Target, a transcriptional regulator from Enterobacteriaceae (possibly just one of its domains): MTLTQIHALLAVLEYGGFTEASKRLYMTQSAVSQAISALEDELGVDILIRERRKEIEITAAGSRIVRHLRAIQRDVNAVKEIAEQEKTNPTRTLRIGCFPSACACILPRCDSLF

Starting antibody Fv: VH: QVQLQQSRAELARPGASVKMSCKASGYIFEVHSMQWVKQRPGQALEWIGYIFILVQYVKNNQKFKDKATLTADKSSSTAYMQLSSLTSDDSAVYYCARRKSNKAYWGQGTTLTVSS VL: DIVLTQSPAILSVTPGDSVSLSCRASQSVDDDLHWYQQRSHESPRLLITYENRLASGIPSRFSGNGSGTDFTLNINSVETEDFGMYFCQQDDDYPDTFGGGTKLEIK

Backbone model:
């Protein structure tokens, strides 16, 4: 299961189809479709209902899975946000001297304070 | 058993807004789309648009883009359509509908009458 | 927008007759053509989907054929419950559109 596959599925749902999702992701429609199919094959369940109709539908199992995939995407975005903050503050490691010996002997704790 | 129960008939004045409802039962509401259709007396049906409930994605007929606003409340299994800036041309029966494969489910319709 | 033209506008028949209703699209809709029945004071009812597939619960006296731009709804041996309006609908391209309808009435 890849982040690209998750992002492809969520984009199809959020933007109402393969055409708009492919534009937003800078992928072909066939690439979007293949990414979603690969995800479904790995999980062993169908998520999208690929009927001849234009509007998007999902399976009941798909609805439950999508809830978790949205949580994963939120956590991925949070990781990227943290990394971006560290790039704008490359010297964030504090110059503070540890007051009393309690601070100096807890390197991981001092690290977690920031 | 799938049912779509629409709100009662509405009487409104020109320039007002009205919000009608379509309560769904007998299926998992959020995994499907809800269609909305207009029928003026003695005239063809007109497609207004649909809402995909899970993410509330809306596709409108361009003709109704500024007239109709489609929303949904997942917790109450209810879809809504708000019609704004009412005119006599908005007097019609409005249907909610859902289609799946070789089945279609329609509400009983909500009649809107706009009169001065 | 894709225009669907239905003919005839009114079709007067005696119960037991067999009839054909026509729907013509302004451009190809492949087989994305559906047929609905609407009896007086009722909601529409799906009869045929994808030009020739019988909808769930619809009697086999209803059938559809055609493709592209020319479509036909057939009713073999019309019954009294069949009188009413018949609409074609396409969902090949946005916006979805409906035909003007054919009224099937008792002669």
């Amino acid at each position: 299961m890849t982040l690209t596959q998750i992002h492809a599925l969520l984009a199809v749902l959020e933007y109402g189809g393969f055409t708009e999702a492919s534009k937003r992701l800078y992928m072909t429609q066939s690439a979007v479709s293949q990414a979603i199919s690969a995800l479904e094959d790995e999980l062993g369940v169908d998520i999208l209902i690929r009927e001849r109709r234009k509007e998007i539908e999902i399976t009941a199992a798909g609805s439950r899975i999508v809830r978790h995939l949205r949580a994963i995407q939120r956590d991925v975005n949070a990781v990227k946000e943290i990394a971006e903050q560290e790039k704008t503050n490359p010297t964030r490691t504090l110059r503070i001297g540890c007051f009393p010996s309690a601070c100096a002997c807890i390197l991981p704790r001092c690290d977690s304070l920031f | 058993q799938v049912q779509l129960q629409q709100s009662r008939a509405e009487l409104a004045r020109p320039g007002a807004s009205v919000k009608m409802s379509c309560k769904a039962s007998g299926y998992i509401f959020e995994v499907h789309s809800m269609q909305w259709v207009k029928q003026r007396p003695g005239q063809a049906l007109e497609w207004i648009g649909y809402i995909f409930i899970l993410v509330q994605y809306v596709k409108n007929n361009q003709k109704f883009k500024d007239k109709a606003t489609l929303t949904a409340d997942k917790s109450s299994s209810t879809a809504y359509m708000q019609l704004s800036s009412l005119t006599s041309d908005d007097s019609a029966v409005y249907y909610c509908a859902r289609r799946k494969s070789n089945k279609a489910y329609w509400g009983q319709g909500t009649t809107l009458t706009v009169s001065s | 927008d894709i225009v669907l033209t239905q003919s005839p506008a009114i079709l007067s028949v005696t119960p037991g007759d067999s009839v054909s209703l026509s729907c013509r699209a302004s451009q190809s809709v492949d087989d994305d053509l559906h047929w609905y029945q609407q009896r007086s004071h009722e909601s529409p009812r799906l009869l045929i989907t994808y030009e020739n597939r019988l909808a769930s619960g619809i009697p086999s006296r209803f059938s559809g054929n055609g493709s592209g731009t020319d479509f036909t709804l057939n009713i073999n041996s019309v019954e009294t419950e069949d009188f009413g309006m018949y609409f074609c609908q396409q969902d090949d391209d946005y916006p979805d559109t409906f035909g003007g309808g054919t009224k099937l009435e008792i002669k």

The site has two parts. A loop running from E51 to T59 is crowded with charges, including a basic stretch at R52, R53 and K54. Beside it lie helical patches around L13 to Y15 and A60 to R70. The starting heavy chain reaches both the helices and the loop, while the light chain faces R52 and K54.

Antibody residues carry the prefix H: for heavy or L: for light, and are numbered sequentially along each chain. Target residues have no prefix. Each trial mutates the parent sequence, meaning the best design so far, and is compared with it. All structures and effects on binding are computed, not measured, and reflect how a structure prediction model rates the interface.

## Trial 1: H:S33A/L:Y50S

With H:S33A/L:Y50S, predicted binding is far weaker. In the parent, H:S33 of CDR-H1 rests against E55 and L:Y50 of CDR-L2 lies against R52. The mutations remove a hydroxyl and an aromatic ring from the charged loop's surroundings, and the model can no longer place the antibody reliably. Either loss could be responsible.

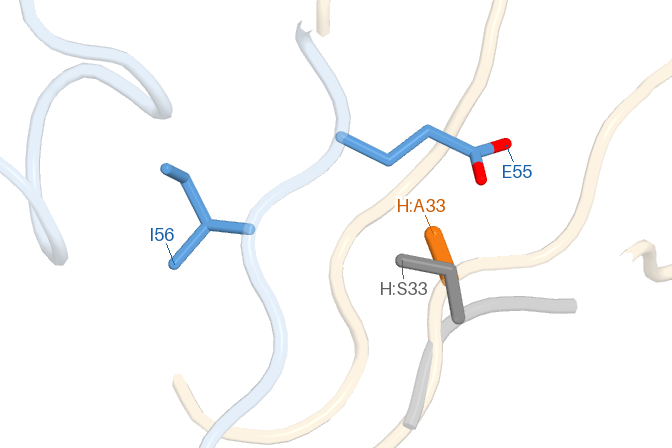
H:S33A beside E55 and I56, with the old side chain in gray, the new one in orange and target residues in blue. Only one of the repeated predictions is pictured each time, with dashes for its possible hydrogen bonds; the text counts only contacts that most of the models share.

## Trial 2: H:H32K/H:S101I/L:D31E/L:D96S

The calculation disfavors H:H32K/H:S101I/L:D31E/L:D96S. The parent's H:H32 only grazes E57, but H:S101 hydrogen-bonds to E51, and L:D31 and L:D96 form salt bridges with R52 and K54. Isoleucine cannot make that side-chain hydrogen bond, and serine has no charge to offer K54. These are plausible costs, though the variant's pose is too uncertain to inspect.

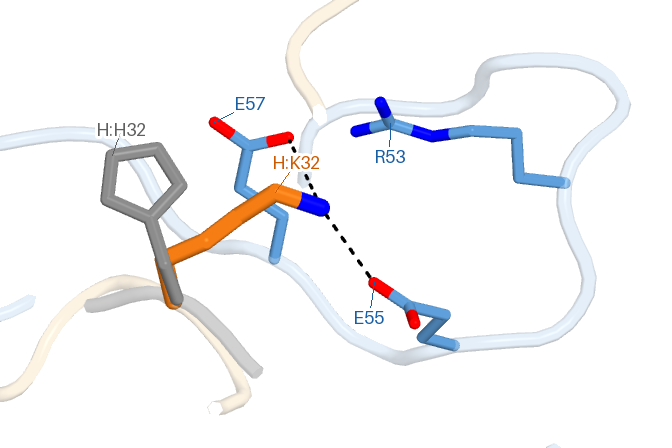
H:H32K with R53, E55 and E57.

## Trial 3: H:Y57G/L:D92G

H:Y57G/L:D92G is predicted to be very damaging. H:Y57, in CDR-H2, covers Y15 and G16, whereas L:D92 in CDR-L3 only brushes K54. Glycine removes both side chains and loosens the backbone, and no dependable pose emerges. The tyrosine has more contact to lose, but the pair cannot settle which mutation matters.

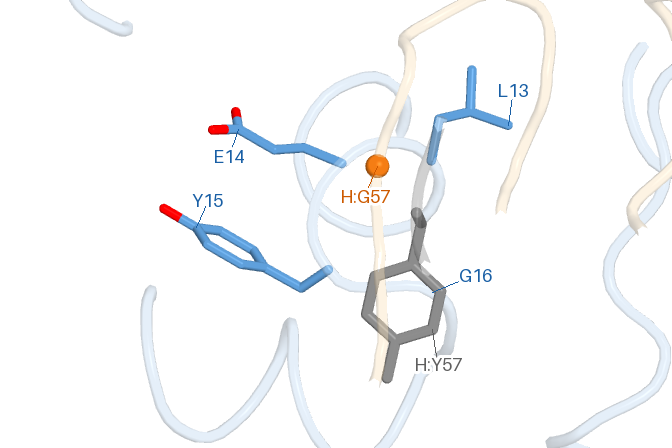
H:Y57G next to the target's L13 to G16.

## Trial 4: H:R99W/L:Y94E

The predicted effect of H:R99W/L:Y94E is strongly negative. H:R99, in CDR-H3, lies along R53 and makes a backbone hydrogen bond to it despite their shared positive charge. L:Y94 leans on K54. On paper, the mutations relieve a repulsion and offer a salt bridge, yet the model finds no convincing complex. The fit of the original side chains may count for more than charge.

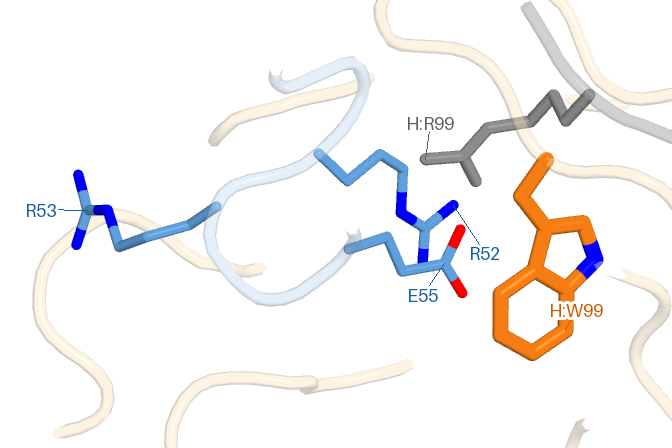
H:R99W near R52, R53 and E55.

## Trial 5: H:L54F/H:S101R/L:D31E/L:D32E

H:L54F/H:S101R/L:D31E/L:D32E is predicted to be tolerated, with no real gain, so the parent stays. H:L54 touches only V66, while phenylalanine spreads across I58, S63, V66 and R70. H:R101 holds E51 through a backbone hydrogen bond, and CDR-H1 gains bonds to E57.

On the light chain, L:E31 loses the salt bridge to R52, L:E32 remains marginal, and L:Y50 leaves R52. Gains on one chain may be cancelling losses on the other.

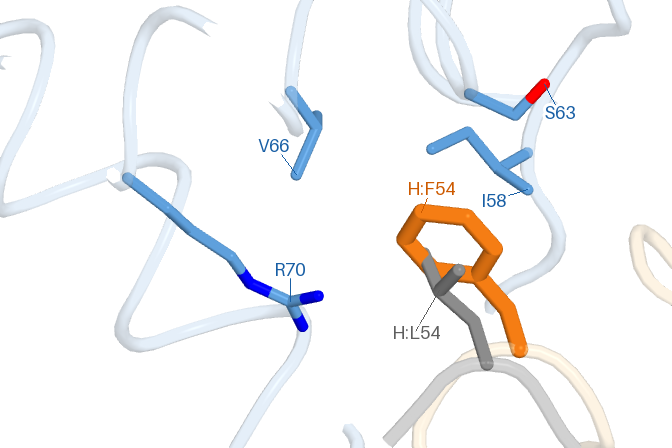
H:L54F with I58, S63, V66 and R70.

## Trial 6: H:V55Y

On its own, H:V55Y is far inferior by the score. The parent's valine, in CDR-H2, sits against L13 on a target helix. With tyrosine there, the antibody has no trustworthy placement, which suggests too little room for a large ring.

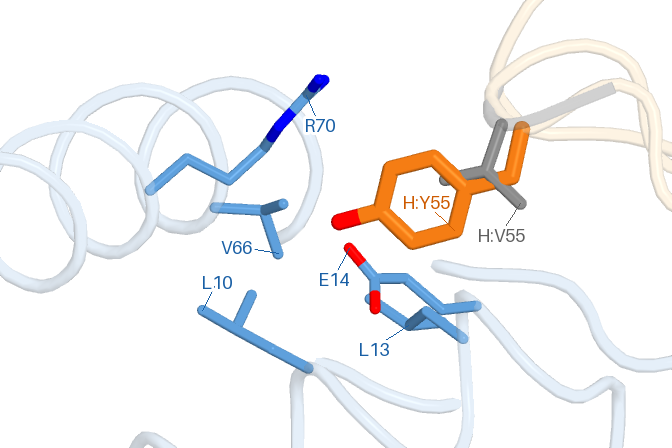
H:V55Y among L10, L13, E14, V66 and R70.

## Trial 7: H:V55T

H:V55T is far superior by the score and becomes the parent sequence. Threonine has nearly the shape of valine, with a hydroxyl replacing one methyl. It keeps the contact with L13, extends to E14 and adds a hydrogen bond to the L13 backbone. Nearby, H:E30 settles against S63 and H:H32 against E57. Given the tyrosine result, this spot seems to suit a compact side chain that can also satisfy a backbone polar group.

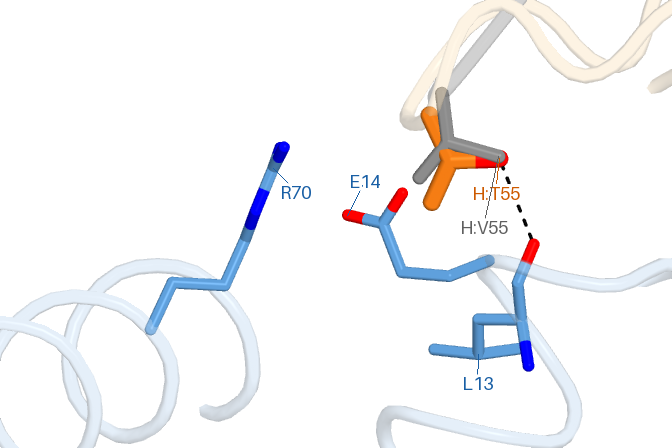
H:V55T with L13, E14 and R70.

## Trial 8: H:E30G/H:S101T

Predicted binding is much weaker for H:E30G/H:S101T. In the parent, H:E30 hydrogen-bonds to S63 and forms a salt bridge with R67. Glycine does neither, and the contacts of H:I28 with A60 and H:L54 with V66 vanish too. H:T101 still bonds to E51, as serine does, so a loosened hold on the helix is the likelier explanation.

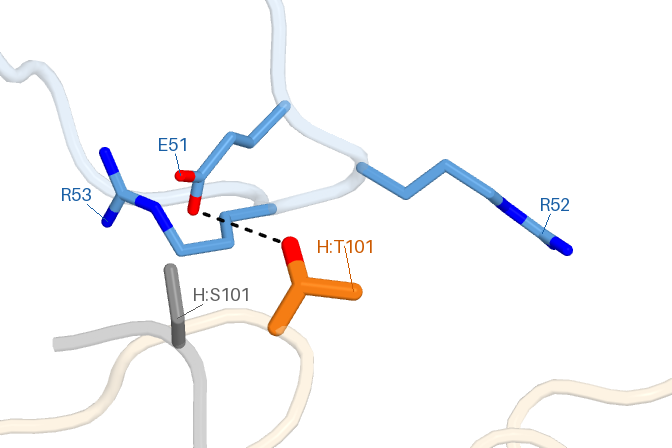
H:S101T beside E51, R52 and R53.

## Trial 9: H:E30D/H:Y50E/H:Y57I/H:R99Q

The calculation strongly disfavors H:E30D/H:Y50E/H:Y57I/H:R99Q. The mutations shorten the acid that reaches R67, put a negative charge where H:Y50 meets E55, remove the ring over Y15 and G16, and replace the arginine next to R53. With so much disturbed and no reliable pose, the loss cannot be assigned to any one of them.

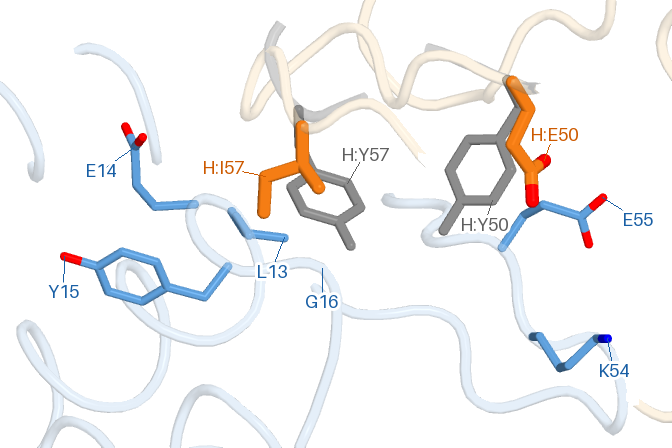
H:Y57I and H:Y50E, with the variant laid onto the earlier design's pose, near L13 to G16, K54 and E55.

## Trial 10: H:Y57Q

Alone, H:Y57Q is predicted to be severely damaging. Glutamine is flexible and polar, and lacks the flat face that tyrosine lays over Y15 and G16. The model cannot dock the variant with any certainty. Because G16 has no side chain, it probably offers a shallow surface that a ring covers well, which would also fit the glycine and isoleucine variants.

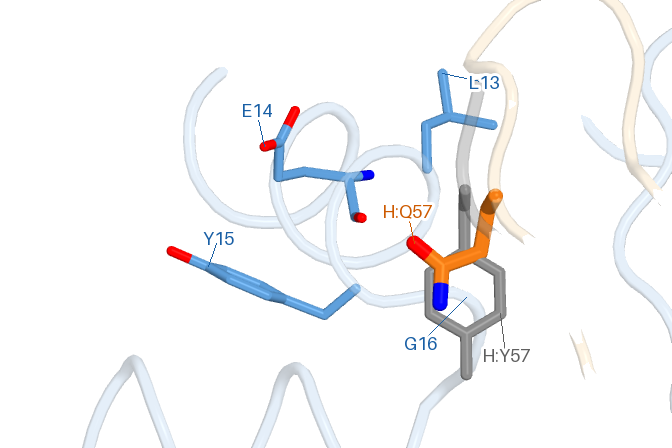
H:Y57Q facing L13, E14, Y15 and G16.

## Trial 11: L:D93L

L:D93L has a negative predicted effect. The aspartate, in CDR-L3, only skims K54, and leucine finds no lasting partner. The hydrogen bond between H:S101 and E51 also disappears. Local contacts explain little here, though an exposed hydrophobic group may be ill suited to these charged surroundings.

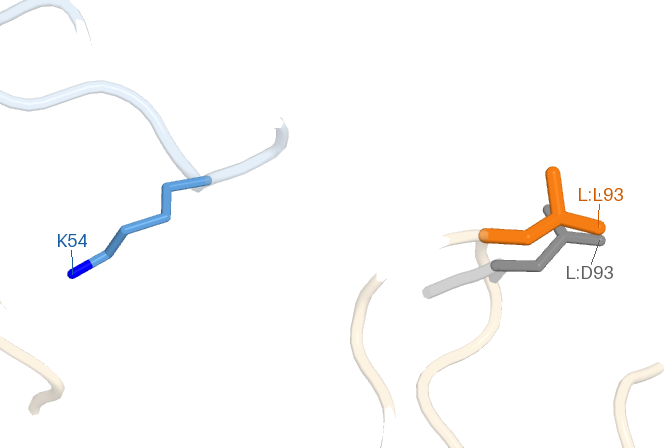
L:D93L near K54.

## Trial 12: H:S101T/L:D96Y

H:S101T/L:D96Y is predicted to be advantageous, and both mutations are carried forward. H:T101 keeps serine's hydrogen bond to E51 and adds one to R53. L:Y96 gives up the aspartate's salt bridge to K54, but rests against that lysine and hydrogen-bonds to E55.

The backbone bond to K54 shifts from L:D91 to L:D92, and H:K100 loses a salt bridge with E57. Neutral hydroxyl groups may suit a loop where acids and bases sit side by side, although neither mutation can take the credit alone.

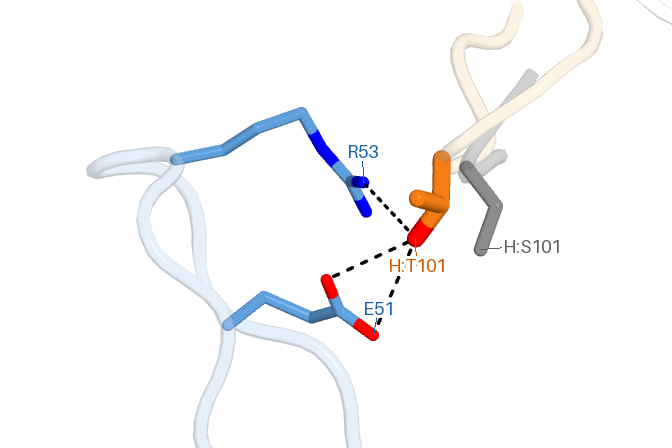
H:S101T with E51 and R53.

## Trial 13: H:E30Q/H:Y57L/H:R99D/L:D31W

Predicted binding becomes far weaker with H:E30Q/H:Y57L/H:R99D/L:D31W. Neutral residues replace the acids that pair with R67 and R52, and leucine replaces the ring over E14, Y15 and G16. An aspartate at H:99 might attract R53, but no credible pose remains to show it. The result is consistent with a need for tyrosine at H:57, without isolating it.

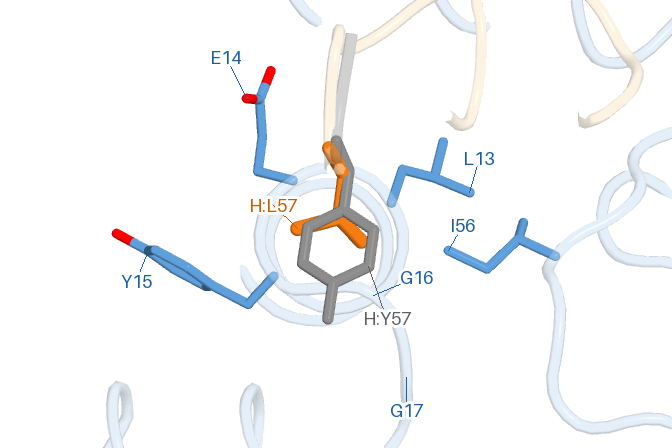
H:Y57L, with the variant laid onto the earlier design's pose, beside L13 to G17 and I56.

## Trial 14: H:V31N/H:S33T/H:L54F/H:K100R

The calculation favors H:V31N/H:S33T/H:L54F/H:K100R, which becomes the new parent sequence. H:N31 retains valine's backbone pairing and side-chain contact with I58, and adds hydrogen bonds to S63 and the T59 backbone. H:T33 stays against E55, trading serine's bond to the I56 backbone for bonds to E57.

H:F54 again spans I58, S63, V66 and R70, a broader patch than leucine covers. H:R100 brings a positive charge near R53, which lysine hardly reaches, and H:T101 loses its bond to that residue. The added hydrogen bonds and wider packing probably outweigh these costs, but the individual contributions are unknown.

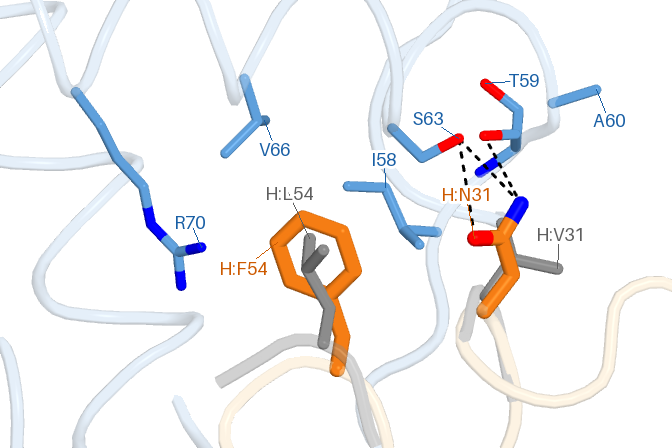
H:V31N and H:L54F with I58, T59, A60, S63, V66 and R70.

## Trial 15: H:R99H/L:D93G

H:R99H/L:D93G is about level with the parent by the score and is not kept. Histidine preserves the contact with R53 and exchanges arginine's repulsion for a hydrogen bond. L:G93 stays at the fringe of K54, like the aspartate. The apparently better chemistry at H:99 brings no net gain in this pair, and the contacts do not show why.

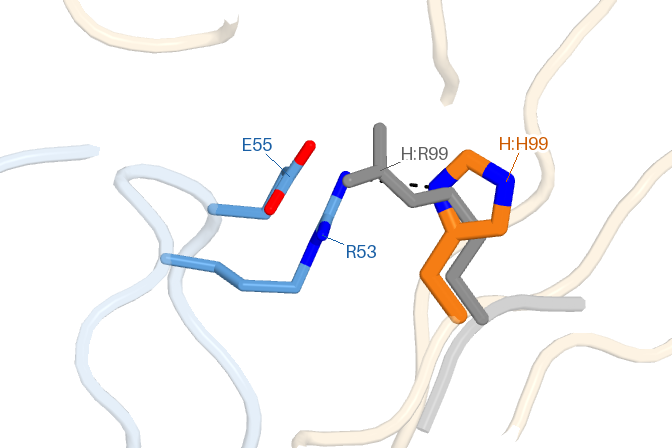
H:R99H beside R53 and E55.

## Trial 16: H:F52I/H:R100Q

For H:F52I/H:R100Q, the predicted effect is sharply negative. H:F52, in CDR-H2, bridges helix and loop by touching L13, I56, E57 and I58. The smaller isoleucine reaches only G16 and I56. H:Q100 removes a repulsion with R53 and makes little contact, so the lost aromatic packing is the more likely cause.

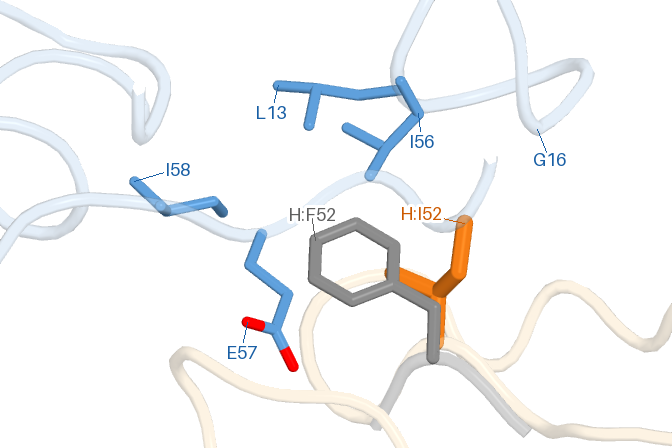
H:F52I with L13, G16, I56, E57 and I58.

## Trial 17: H:Y50E/L:Y94Q

H:Y50E/L:Y94Q is heavily disfavored by the calculation. Where the ring of H:Y50 lies against E55, glutamate sets one negative charge beside another. L:Q94 loses tyrosine's contact with K54, and hydrogen bonds to K54, E55 and E57 break elsewhere. New bonds from H:Y57 and H:K59 to the backbone of Y15 and G16 appear insufficient to offset the weakened hold on the loop.

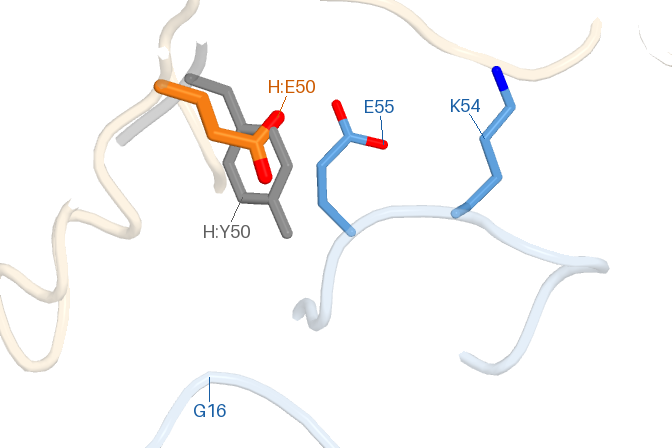
H:Y50E with G16, K54 and E55.

## Trial 18: H:F54E

With H:F54E, predicted binding is weaker. Glutamate forms a salt bridge with R70 and still touches I58, but gives up the ring's packing against S63, V66 and R70. The salt bridge between H:E30 and R67 is lost as well. Broad nonpolar coverage seems to be worth more here than a new charge pair.

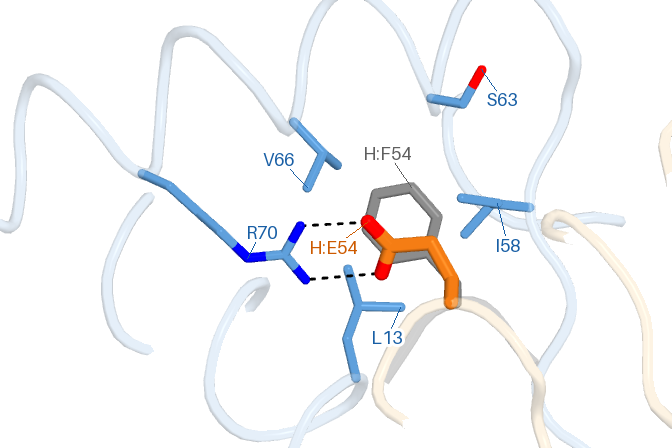
H:F54E among L13, I58, S63, V66 and R70.

## What this target wants

The best design comes from trial 14 and carries H:V31N/H:S33T/H:L54F/H:V55T/H:K100R/H:S101T/L:D96Y. It is far superior to the start by the score, and its interface is modelled with confidence.

Final sequence: VH: QVQLQQSRAELARPGASVKMSCKASGYIFENHTMQWVKQRPGQALEWIGYIFIFTQYVKNNQKFKDKATLTADKSSSTAYMQLSSLTSDDSAVYYCARRRTNKAYWGQGTTLTVSS VL: DIVLTQSPAILSVTPGDSVSLSCRASQSVDDDLHWYQQRSHESPRLLITYENRLASGIPSRFSGNGSGTDFTLNINSVETEDFGMYFCQQDDDYPYTFGGGTKLEIK

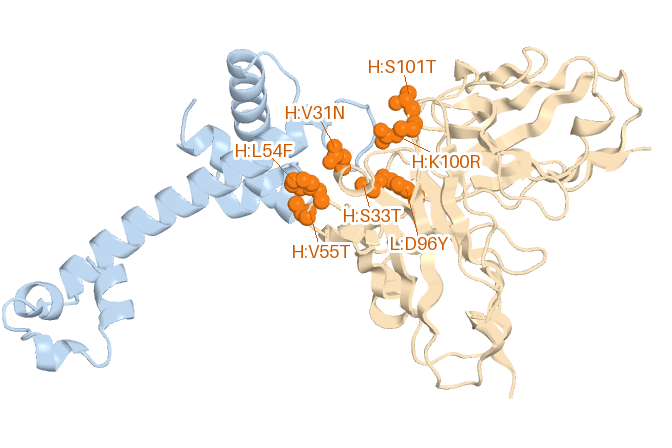
The whole final complex, with the target in pale blue, the binder in pale orange and side chains that differ from the start as orange spheres.

The predictions favor an aromatic CDR-H2, with H:F52 between L13 and I58, H:F54 across the helix at V66, and H:Y57 over Y15 and G16. Among these rings, H:55 does best with a compact threonine that bonds to the L13 backbone. Single mutations support the choices at H:54, H:55 and H:57, while the remaining advice rests on combinations.

Along the loop and adjoining helix, the calculation favors modest hydrogen-bonding side chains: H:N31 for T59 and S63, H:T33 for E57, and H:T101 for E51. Tyrosines at H:50, L:50, L:94 and L:96 line the charged stretch from R52 to E55. The acids H:E30 and L:D31, paired with R67 and R52, also look worth keeping.

The predictions argue against bulk at H:55, leucine at L:93, an acid at H:50 facing E55, and above all trading a well-seated ring for a smaller or charged side chain, even when that offers a salt bridge.